User: The target is a carrier domain-containing protein from Cystobacterineae.

Target sequence: MNQPQLLAGLTRYVAEEILEGDAEDLLPTTPLLELGILNSLETARLMAFVEKQYGIRVPDDAMRVENLSSLKAIADMVYACAQARQA

Starting nanobody, numbered sequentially along the chain: EVQLVESGGGLVEAGGSLRLSCVASGLTLIPRHMAWFRQVPGQEREFVSHIRTSSGSTYYADSVKGRFTISRDNAKNAMYLQMNELKPDDTAVYYCAASYGRYVDYRNPDGYRFWGQGTQVTVSS

Predicted complex (target, then binder):
């Protein structure tokens, strides 16, 4: 699993589960927290999806605003978590 | 910053019509849910109408069904409420609202993150 594949999978999840299937205007930099697309409930659901789909458990201390602000930020954080577990 | 601005309110005699507009600015995404609510002082906000922007599906409170029509112009980020056959009981401050998030009951104001300032509609007898 590489970072572009993670980004694509996260994008699909947000579009399908939250935005009713429309990804046309969803960008890697879309401000998910500012727009209310992610809140505490939806973040928990997203992290459960990541664990189920990719086998990666994101630790609580990684769940900070800067890591959750956009799809790109989330993908980078998840990828970093995956890399740390392989080392 | 996301802003919603209502317009088109005013004083009208019973049986008359008004068209409300809600223009959104600062959007990076088209909101997936938009709605009109209304409020009389001392009462809770009452659901009026909802539109799902992806499908165009609409819902109306029973009290306005057949008299009010919600519509949207995605290119202008605008939502409208055509109000016909107005009654004194329609007198209220009308608010537009928007949400991107998922929720179960579109009639519940708690499901909407963004709100306008409101526009007054007064229907005289």

All structures and changes in binding here come from prediction rather than measurement. What does Arg102Gln in the binder's CDR3 do?

Expert: Predicted affinity decreases, so the starting design remains the baseline. Arg102 forms salt bridges with target Glu17 and Glu42 and hydrogen-bonds to the Glu17 backbone, although it lies near the target's positive Arg45. The glutamine candidate has no reliable pose. Losing the attraction to the glutamates may cost more than relieving the repulsion gains.

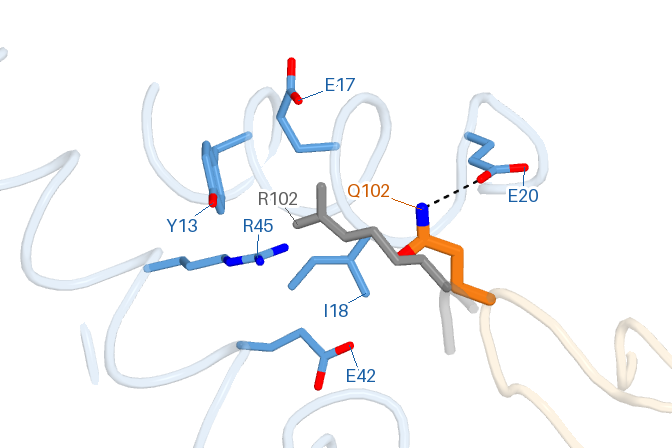
Arg102Gln, with the old side chain in gray, the new one in orange, and target residues including Glu17, Glu42 and Arg45 in blue. The close-ups each come from a single predicted structure, whose polar contacts are dashed; the text follows the consensus of the predictions, so the two can differ.

User: What about Tyr103Asn, next door?

Expert: This candidate ranks better and becomes the baseline. Neither side chain touches the target steadily. Elsewhere, binder Ile30 and Arg32 lose their hydrogen bond and salt bridge to target Asp25, and Arg102 stops packing against target Glu17, so the contacts do not explain the gain.

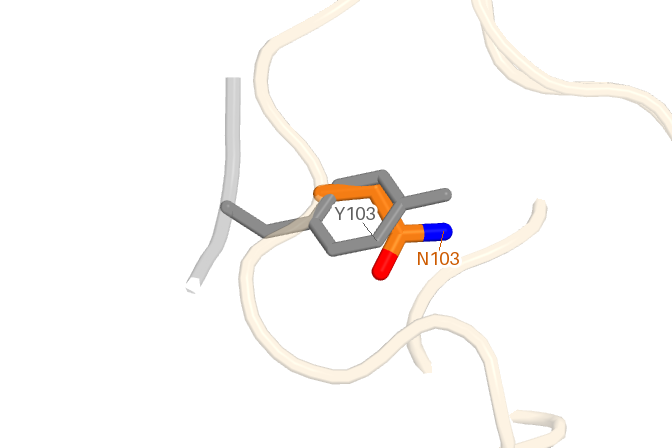
Tyr103Asn, with no target residue near enough to be drawn.

User: How does Ile30Arg + Arg32Pro + Tyr100Leu fare?

Expert: The modelled interaction gets stronger, and all three edits join the baseline. In CDR1, Arg30 makes a salt bridge with target Asp22 where isoleucine had no lasting contact, and Pro32 rests against target Glu20 as well as Leu19. In CDR3, Leu100 keeps tyrosine's contacts with target Leu35 and Ile37 and adds Leu19. Binder Thr28 and Leu29 gain packing, while Leu27 and Arg113 lose some. Better coverage of the hydrophobic patch and its acidic border may help, but no single edit can take the credit.

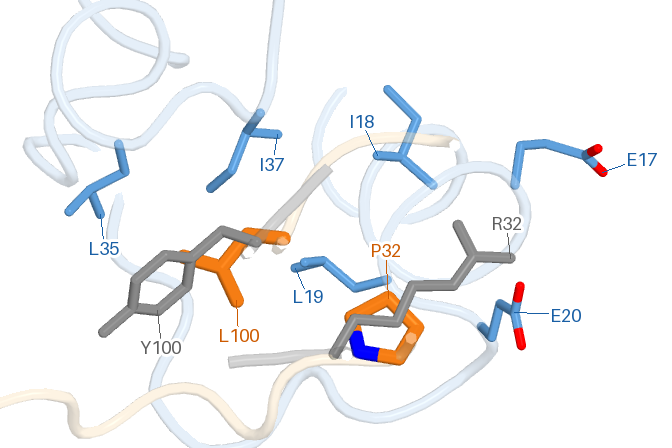
Tyr100Leu and Arg32Pro beside target Leu19, Glu20, Leu35 and Ile37.

User: And Pro32Arg + Gly111Asp?

Expert: The pair is computed to be unfavorable and is dropped. Arg32 trades proline's contact with target Glu20 for salt bridges to Asp22 and Asp25, while CDR3 position 111 has no steady contact either way. Binder Arg30 gains polar contacts and Leu29 gains packing, but Thr28, Arg30 and Ser54 lose packing. Exposed salt bridges compete with water and may not repay those losses, though Asp111 could also contribute.

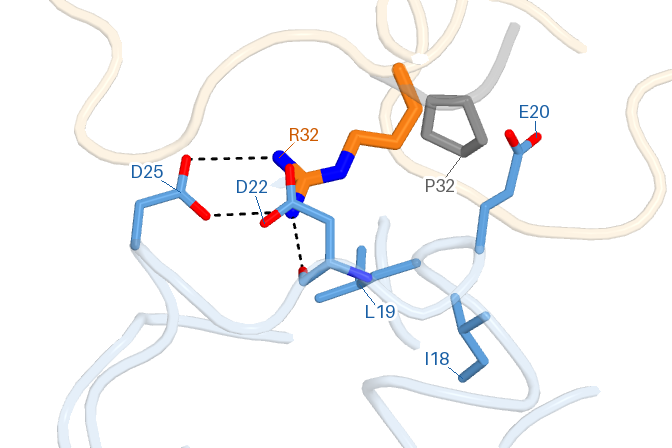
Pro32Arg near target Leu19, Glu20, Asp22 and Asp25.

User: What happens with Gly101Asn in CDR3?

Expert: Predicted affinity is essentially unchanged, and the baseline keeps Gly101. Glycine only grazes target Ile18, Gly36 and Ile37, whereas asparagine sits against Ile18 and Glu42, and binder Arg102 gains a backbone hydrogen bond with Ile18. Meanwhile Thr28, Leu29 and Arg30 in CDR1 lose some packing, which may cancel the benefit.

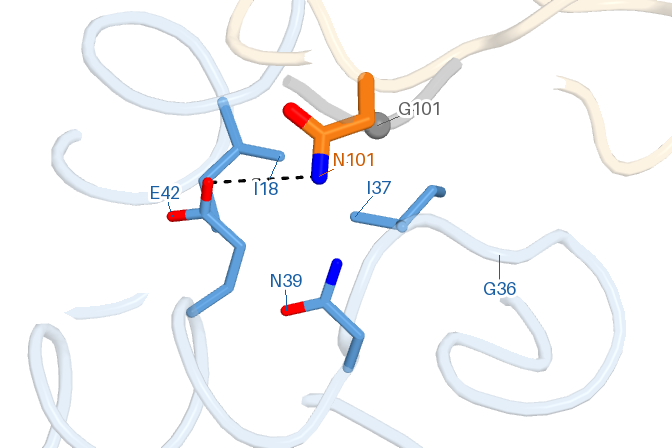
Gly101Asn among target Ile18, Gly36, Ile37 and Glu42.

User: What does Arg102Ala do?

Expert: It is predicted to destabilize the complex greatly. Alanine's methyl group cannot replace arginine's salt bridge to target Glu42 or its side-chain hydrogen bonding. That is a plausible cause, though the candidate cannot be placed on the target with confidence.

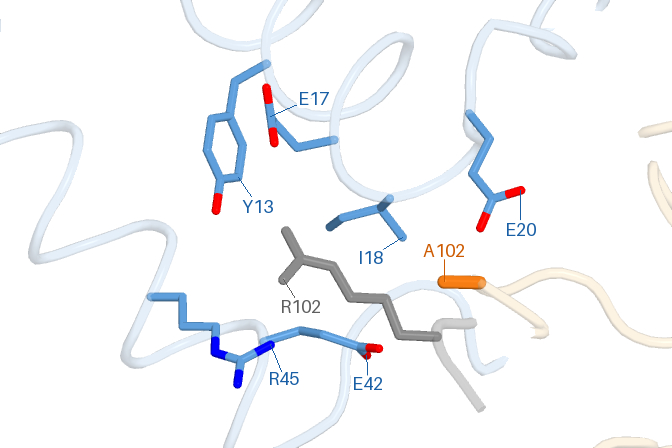
Arg102Ala facing target Glu17, Glu42 and Arg45.

User: How about Arg52Gln + Arg102Asn + Arg113Phe?

Expert: This candidate ranks far worse and has no dependable pose. In the baseline, Arg52 in CDR2 pairs with target Glu20, Arg102 pairs with target Glu42, and Arg113 in CDR3 hydrogen-bonds to the target's Glu34 backbone. Removing so much positive charge probably suits this acidic surface poorly.

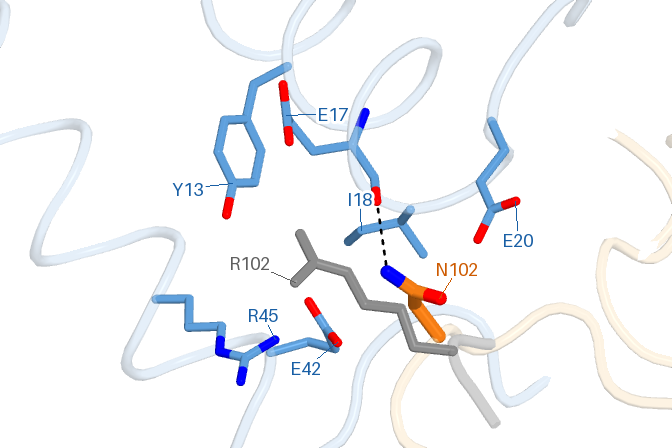
Arg102Asn with target Glu17, Glu20, Glu42 and Arg45.

User: What comes of Leu100Phe alone?

Expert: Predicted affinity decreases sharply, so Leu100 stays. Phenylalanine still meets target Leu35 and Ile37 but loses Leu19, and binder Thr28 comes away from target Asp25. Since both side chains are hydrophobic, shape seems to matter: branched leucine may fit this patch in a way that a flat ring cannot.

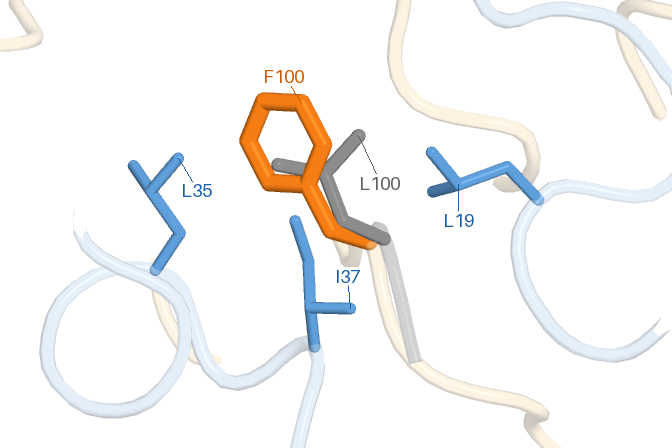
Leu100Phe against target Leu19, Leu35 and Ile37.

User: And Arg30Lys + Arg102Tyr?

Expert: The modelled interaction gets much weaker, and the binding geometry is uncertain. Lysine retains the charge that Arg30 offers target Asp22, but tyrosine cannot reproduce the salt bridge from Arg102 to target Glu42. The earlier single edits make position 102 the likelier cause, without clearing lysine.

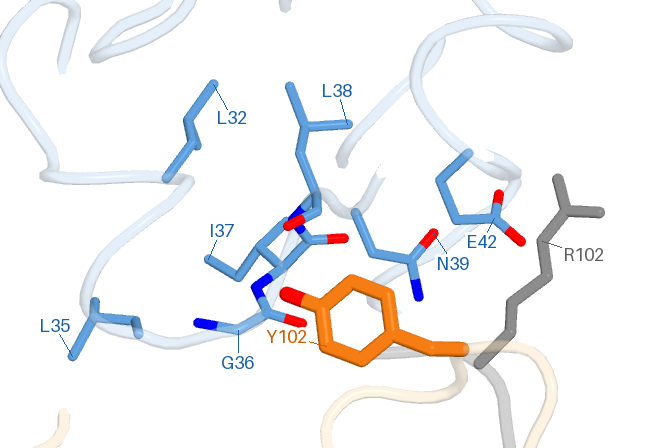
Arg102Tyr laid onto the baseline's pose, with target Ile37, Asn39 and Glu42.

User: What is the result of Leu29Tyr + Leu100Ile + Arg102Tyr?

Expert: It is computed to be strongly unfavorable. In the baseline, Leu29 in CDR1 nestles against target Leu19, Asp25 and Leu26, and Leu100 also meets Leu19. A bulkier ring and a shifted branch point could disturb that packing, on top of the lost Arg102 charge. No trustworthy pose shows which matters.

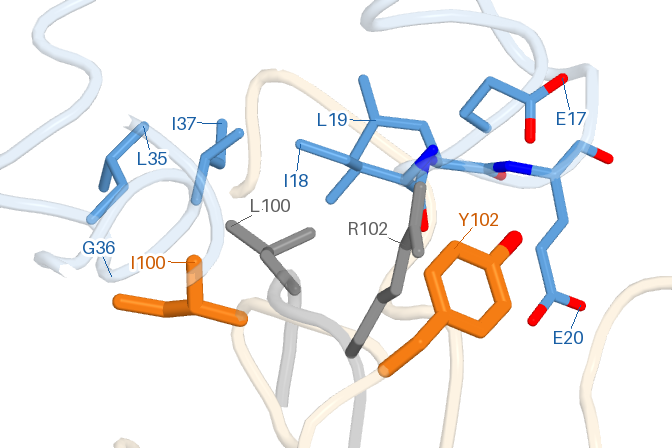
Arg102Tyr and Leu100Ile overlaid on the baseline's pose, near target Glu17, Leu19, Leu35 and Ile37.

User: How does Thr28Arg + Arg30His + Leu100Ser compare?

Expert: It ranks far below the baseline, with its placement unresolved. Binder Thr28 normally leans on target Asp25, and Arg30 pairs with target Asp22. Histidine is mostly neutral, and small, polar serine is a poor substitute for leucine on a hydrophobic patch. The new arginine apparently cannot compensate.

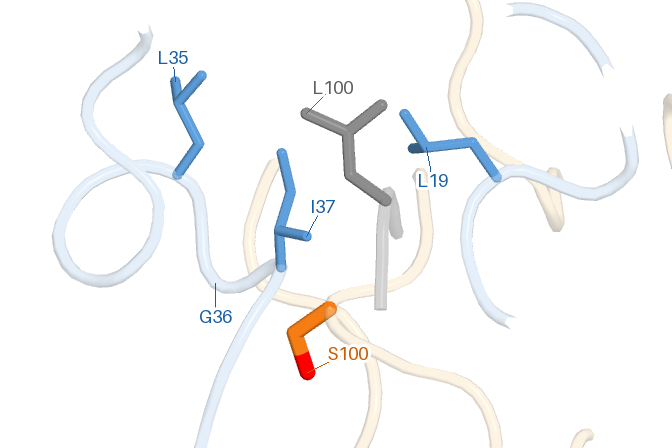
Leu100Ser superimposed on the baseline's pose, beside target Leu19, Leu35 and Ile37.

User: What about Arg30Met + Arg113His + Phe114Tyr?

Expert: Predicted affinity decreases steeply. Methionine lacks Arg30's charge for target Asp22, histidine may not reach the target's Glu34 backbone as Arg113 does, and tyrosine adds a hydroxyl where Phe114 in CDR3 touches target Leu35. Without a settled pose, these remain possibilities.

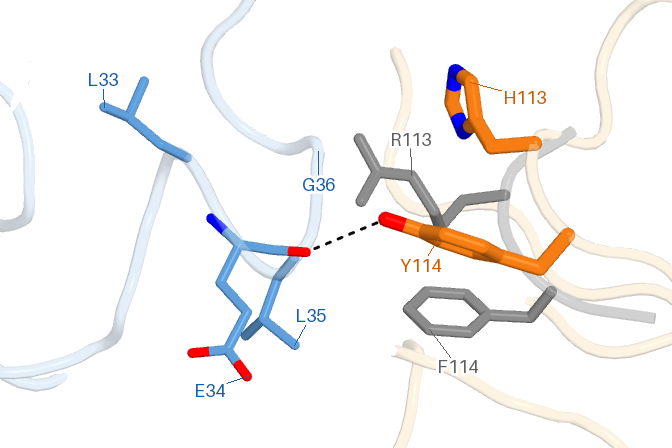
Phe114Tyr and Arg113His alongside target Leu33, Glu34, Leu35 and Gly36.

User: And Arg30Asn + Gly101Met + Arg102Tyr?

Expert: Together they are predicted to destabilize the complex severely, and no clear binding mode emerges. The arginines that pair with target Asp22 and Glu42 are gone, and methionine needs room beside target Ile18, Gly36 and Ile37 that glycine does not. Lost charge and crowding could both contribute.

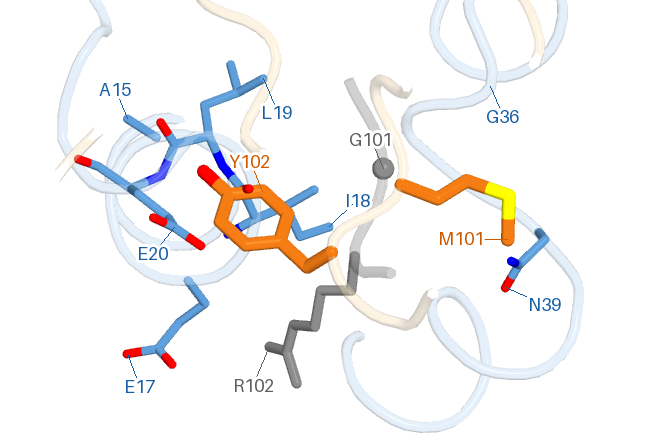
Arg102Tyr and Gly101Met placed on the baseline's pose, near target Glu17, Ile18 and Gly36.

User: What does Ser54Arg + Leu100Gly + Phe114Ala do?

Expert: The modelled interaction becomes far weaker, with no convincing pose. Ser54 in CDR2 hydrogen-bonds to target Glu20, and arginine may be too long there despite its complementary charge. The other edits strip away side chains that cover target Leu35, probably sacrificing hydrophobic burial.

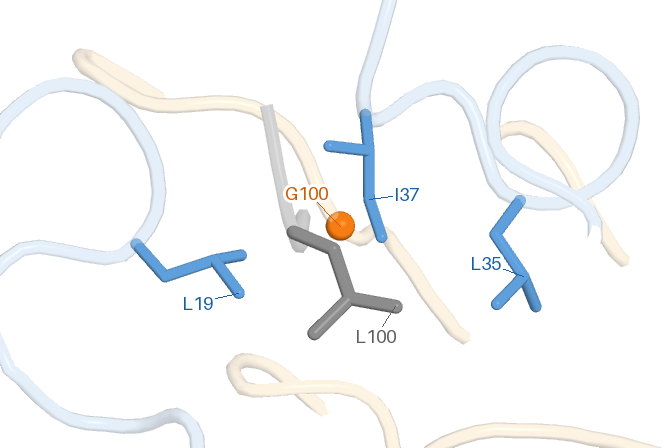
Leu100Gly opposite target Leu19, Leu35 and Ile37.

User: How does Leu29Pro + Gly101Tyr fare?

Expert: It ranks much worse, leaving the baseline as it is. Proline restricts the CDR1 backbone and lacks leucine's reach toward target Leu19 and Leu26, while tyrosine may crowd the space beside target Ile18. Both ideas are inferences, since the new contacts cannot be assigned reliably.

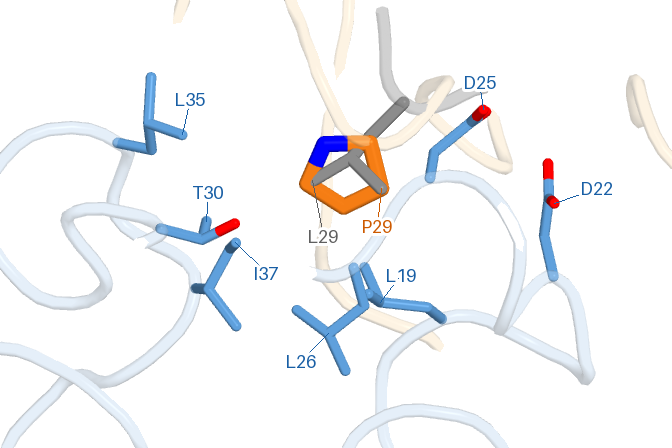
Leu29Pro near target Leu19, Asp25 and Leu26.

User: What happens with Gly101Asn + Arg102Gly?

Expert: Predicted affinity increases greatly, and this candidate becomes the baseline. Asn101 packs against target Ile18 and Glu42, where glycine made little contact. Gly102 gives up arginine's salt bridge but forms a backbone-to-backbone hydrogen bond with Ile18. Binder Asn103, carried forward from earlier, now hydrogen-bonds to target Glu42 and the Glu17 backbone, taking over arginine's partners. Binder Ser54 loses some packing on target Glu20.

Gly101Asn alone makes no clear difference, so the gain depends on Arg102Gly, at least in this setting. Glycine's flexibility plausibly lets both asparagines settle against the target's helices, and the repulsion from target Arg45 disappears. The other replacements of Arg102 have neither that flexibility nor Asn101 beside them.

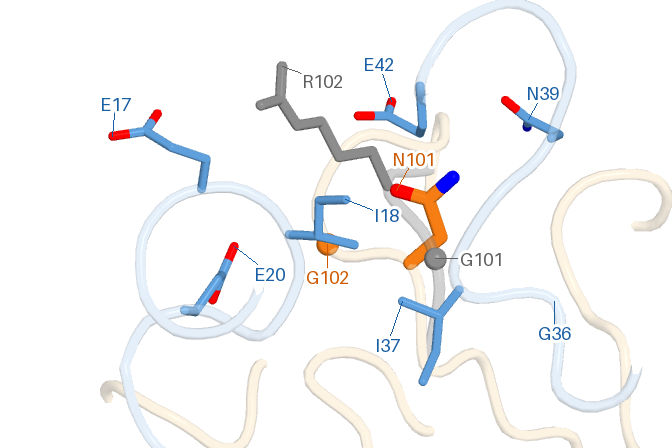
Arg102Gly and Gly101Asn with target Glu17, Ile18 and Glu42.

User: And Leu29Arg + Arg52Val?

Expert: This pair is computed to be highly unfavorable and is not kept. Leu29 now lies against target Leu19, Ala23, Asp25 and Leu26, a largely nonpolar site that probably accommodates arginine badly. Valine also cannot preserve Arg52's salt bridge to target Glu20. The pose is too uncertain to say more.

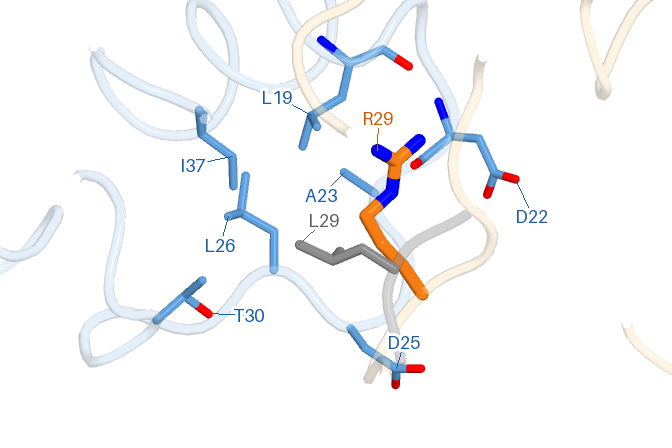
Leu29Arg laid onto the baseline's pose, among target Leu19, Ala23, Asp25 and Leu26.

User: What about Ser54Asp + Leu100Glu?

Expert: The modelled interaction gets much weaker, with no well-defined arrangement. Aspartate puts a negative charge where serine hydrogen-bonds to target Glu20, and glutamate puts another where leucine covers target Leu19, Leu35 and Ile37. Repulsion and the cost of burying charge are likely reasons.

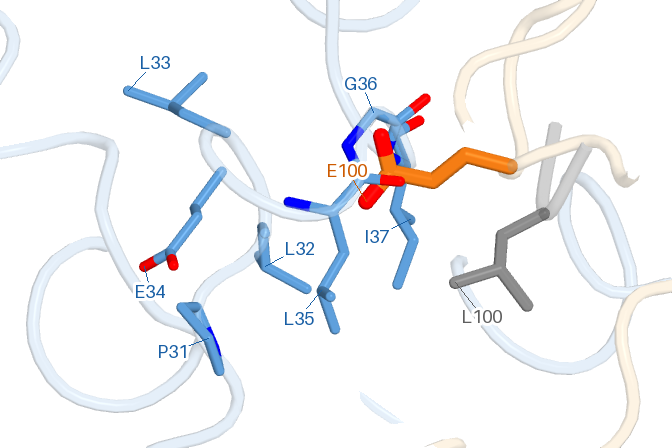
Leu100Glu overlaid on the baseline's pose, near target Glu34, Leu35 and Ile37.

User: Which design is best overall?

Expert: The candidate carrying Ile30Arg + Arg32Pro + Tyr100Leu + Gly101Asn + Arg102Gly + Tyr103Asn. It ranks far better than the start, and its interface is predicted with confidence.

Final sequence: EVQLVESGGGLVEAGGSLRLSCVASGLTLRPPHMAWFRQVPGQEREFVSHIRTSSGSTYYADSVKGRFTISRDNAKNAMYLQMNELKPDDTAVYYCAASLNGNVDYRNPDGYRFWGQGTQVTVSS

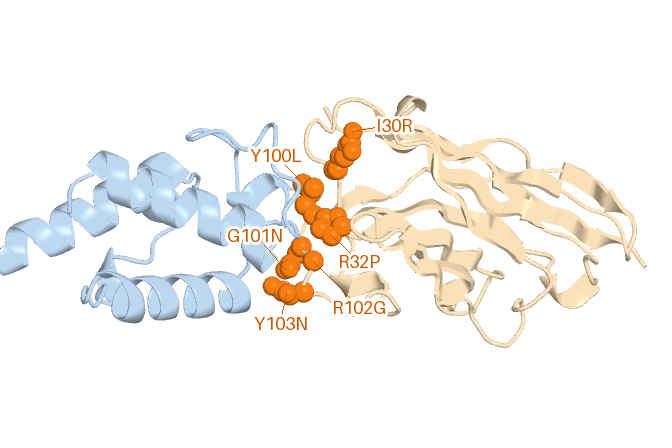
The whole final complex, with the target in pale blue, the binder in pale orange and side chains that differ from the start as orange spheres.

User: What does this target want from a binder?

Expert: The predictions favor well-fitted hydrophobic side chains: binder Leu100 across target Leu19, Leu35 and Ile37, Leu29 against target Leu19 and Leu26, and Phe114 on target Leu35. They also favor Asn101, Gly102 and Asn103 together, a neutral, flexible stretch of CDR3 that meets target Glu17, Ile18 and Glu42 through close packing and hydrogen bonds.

Along the target's acidic loop, they favor binder Arg52 and Ser54 as positive and small polar partners for Glu20, compact Pro32 beside them, and Arg30 and Thr28 against Asp22 and Asp25. Binder Arg113 hydrogen-bonds to the backbone of target Leu33 and Glu34. These preferences, like those at positions 29 and 114, rest on combined edits and are less certain individually.

The predictions disfavor phenylalanine at position 100, as well as combinations that shrink or charge the interface leucines or set an acid beside target Glu20. They also disfavor removing Arg102 unless the loop can engage its target partners another way.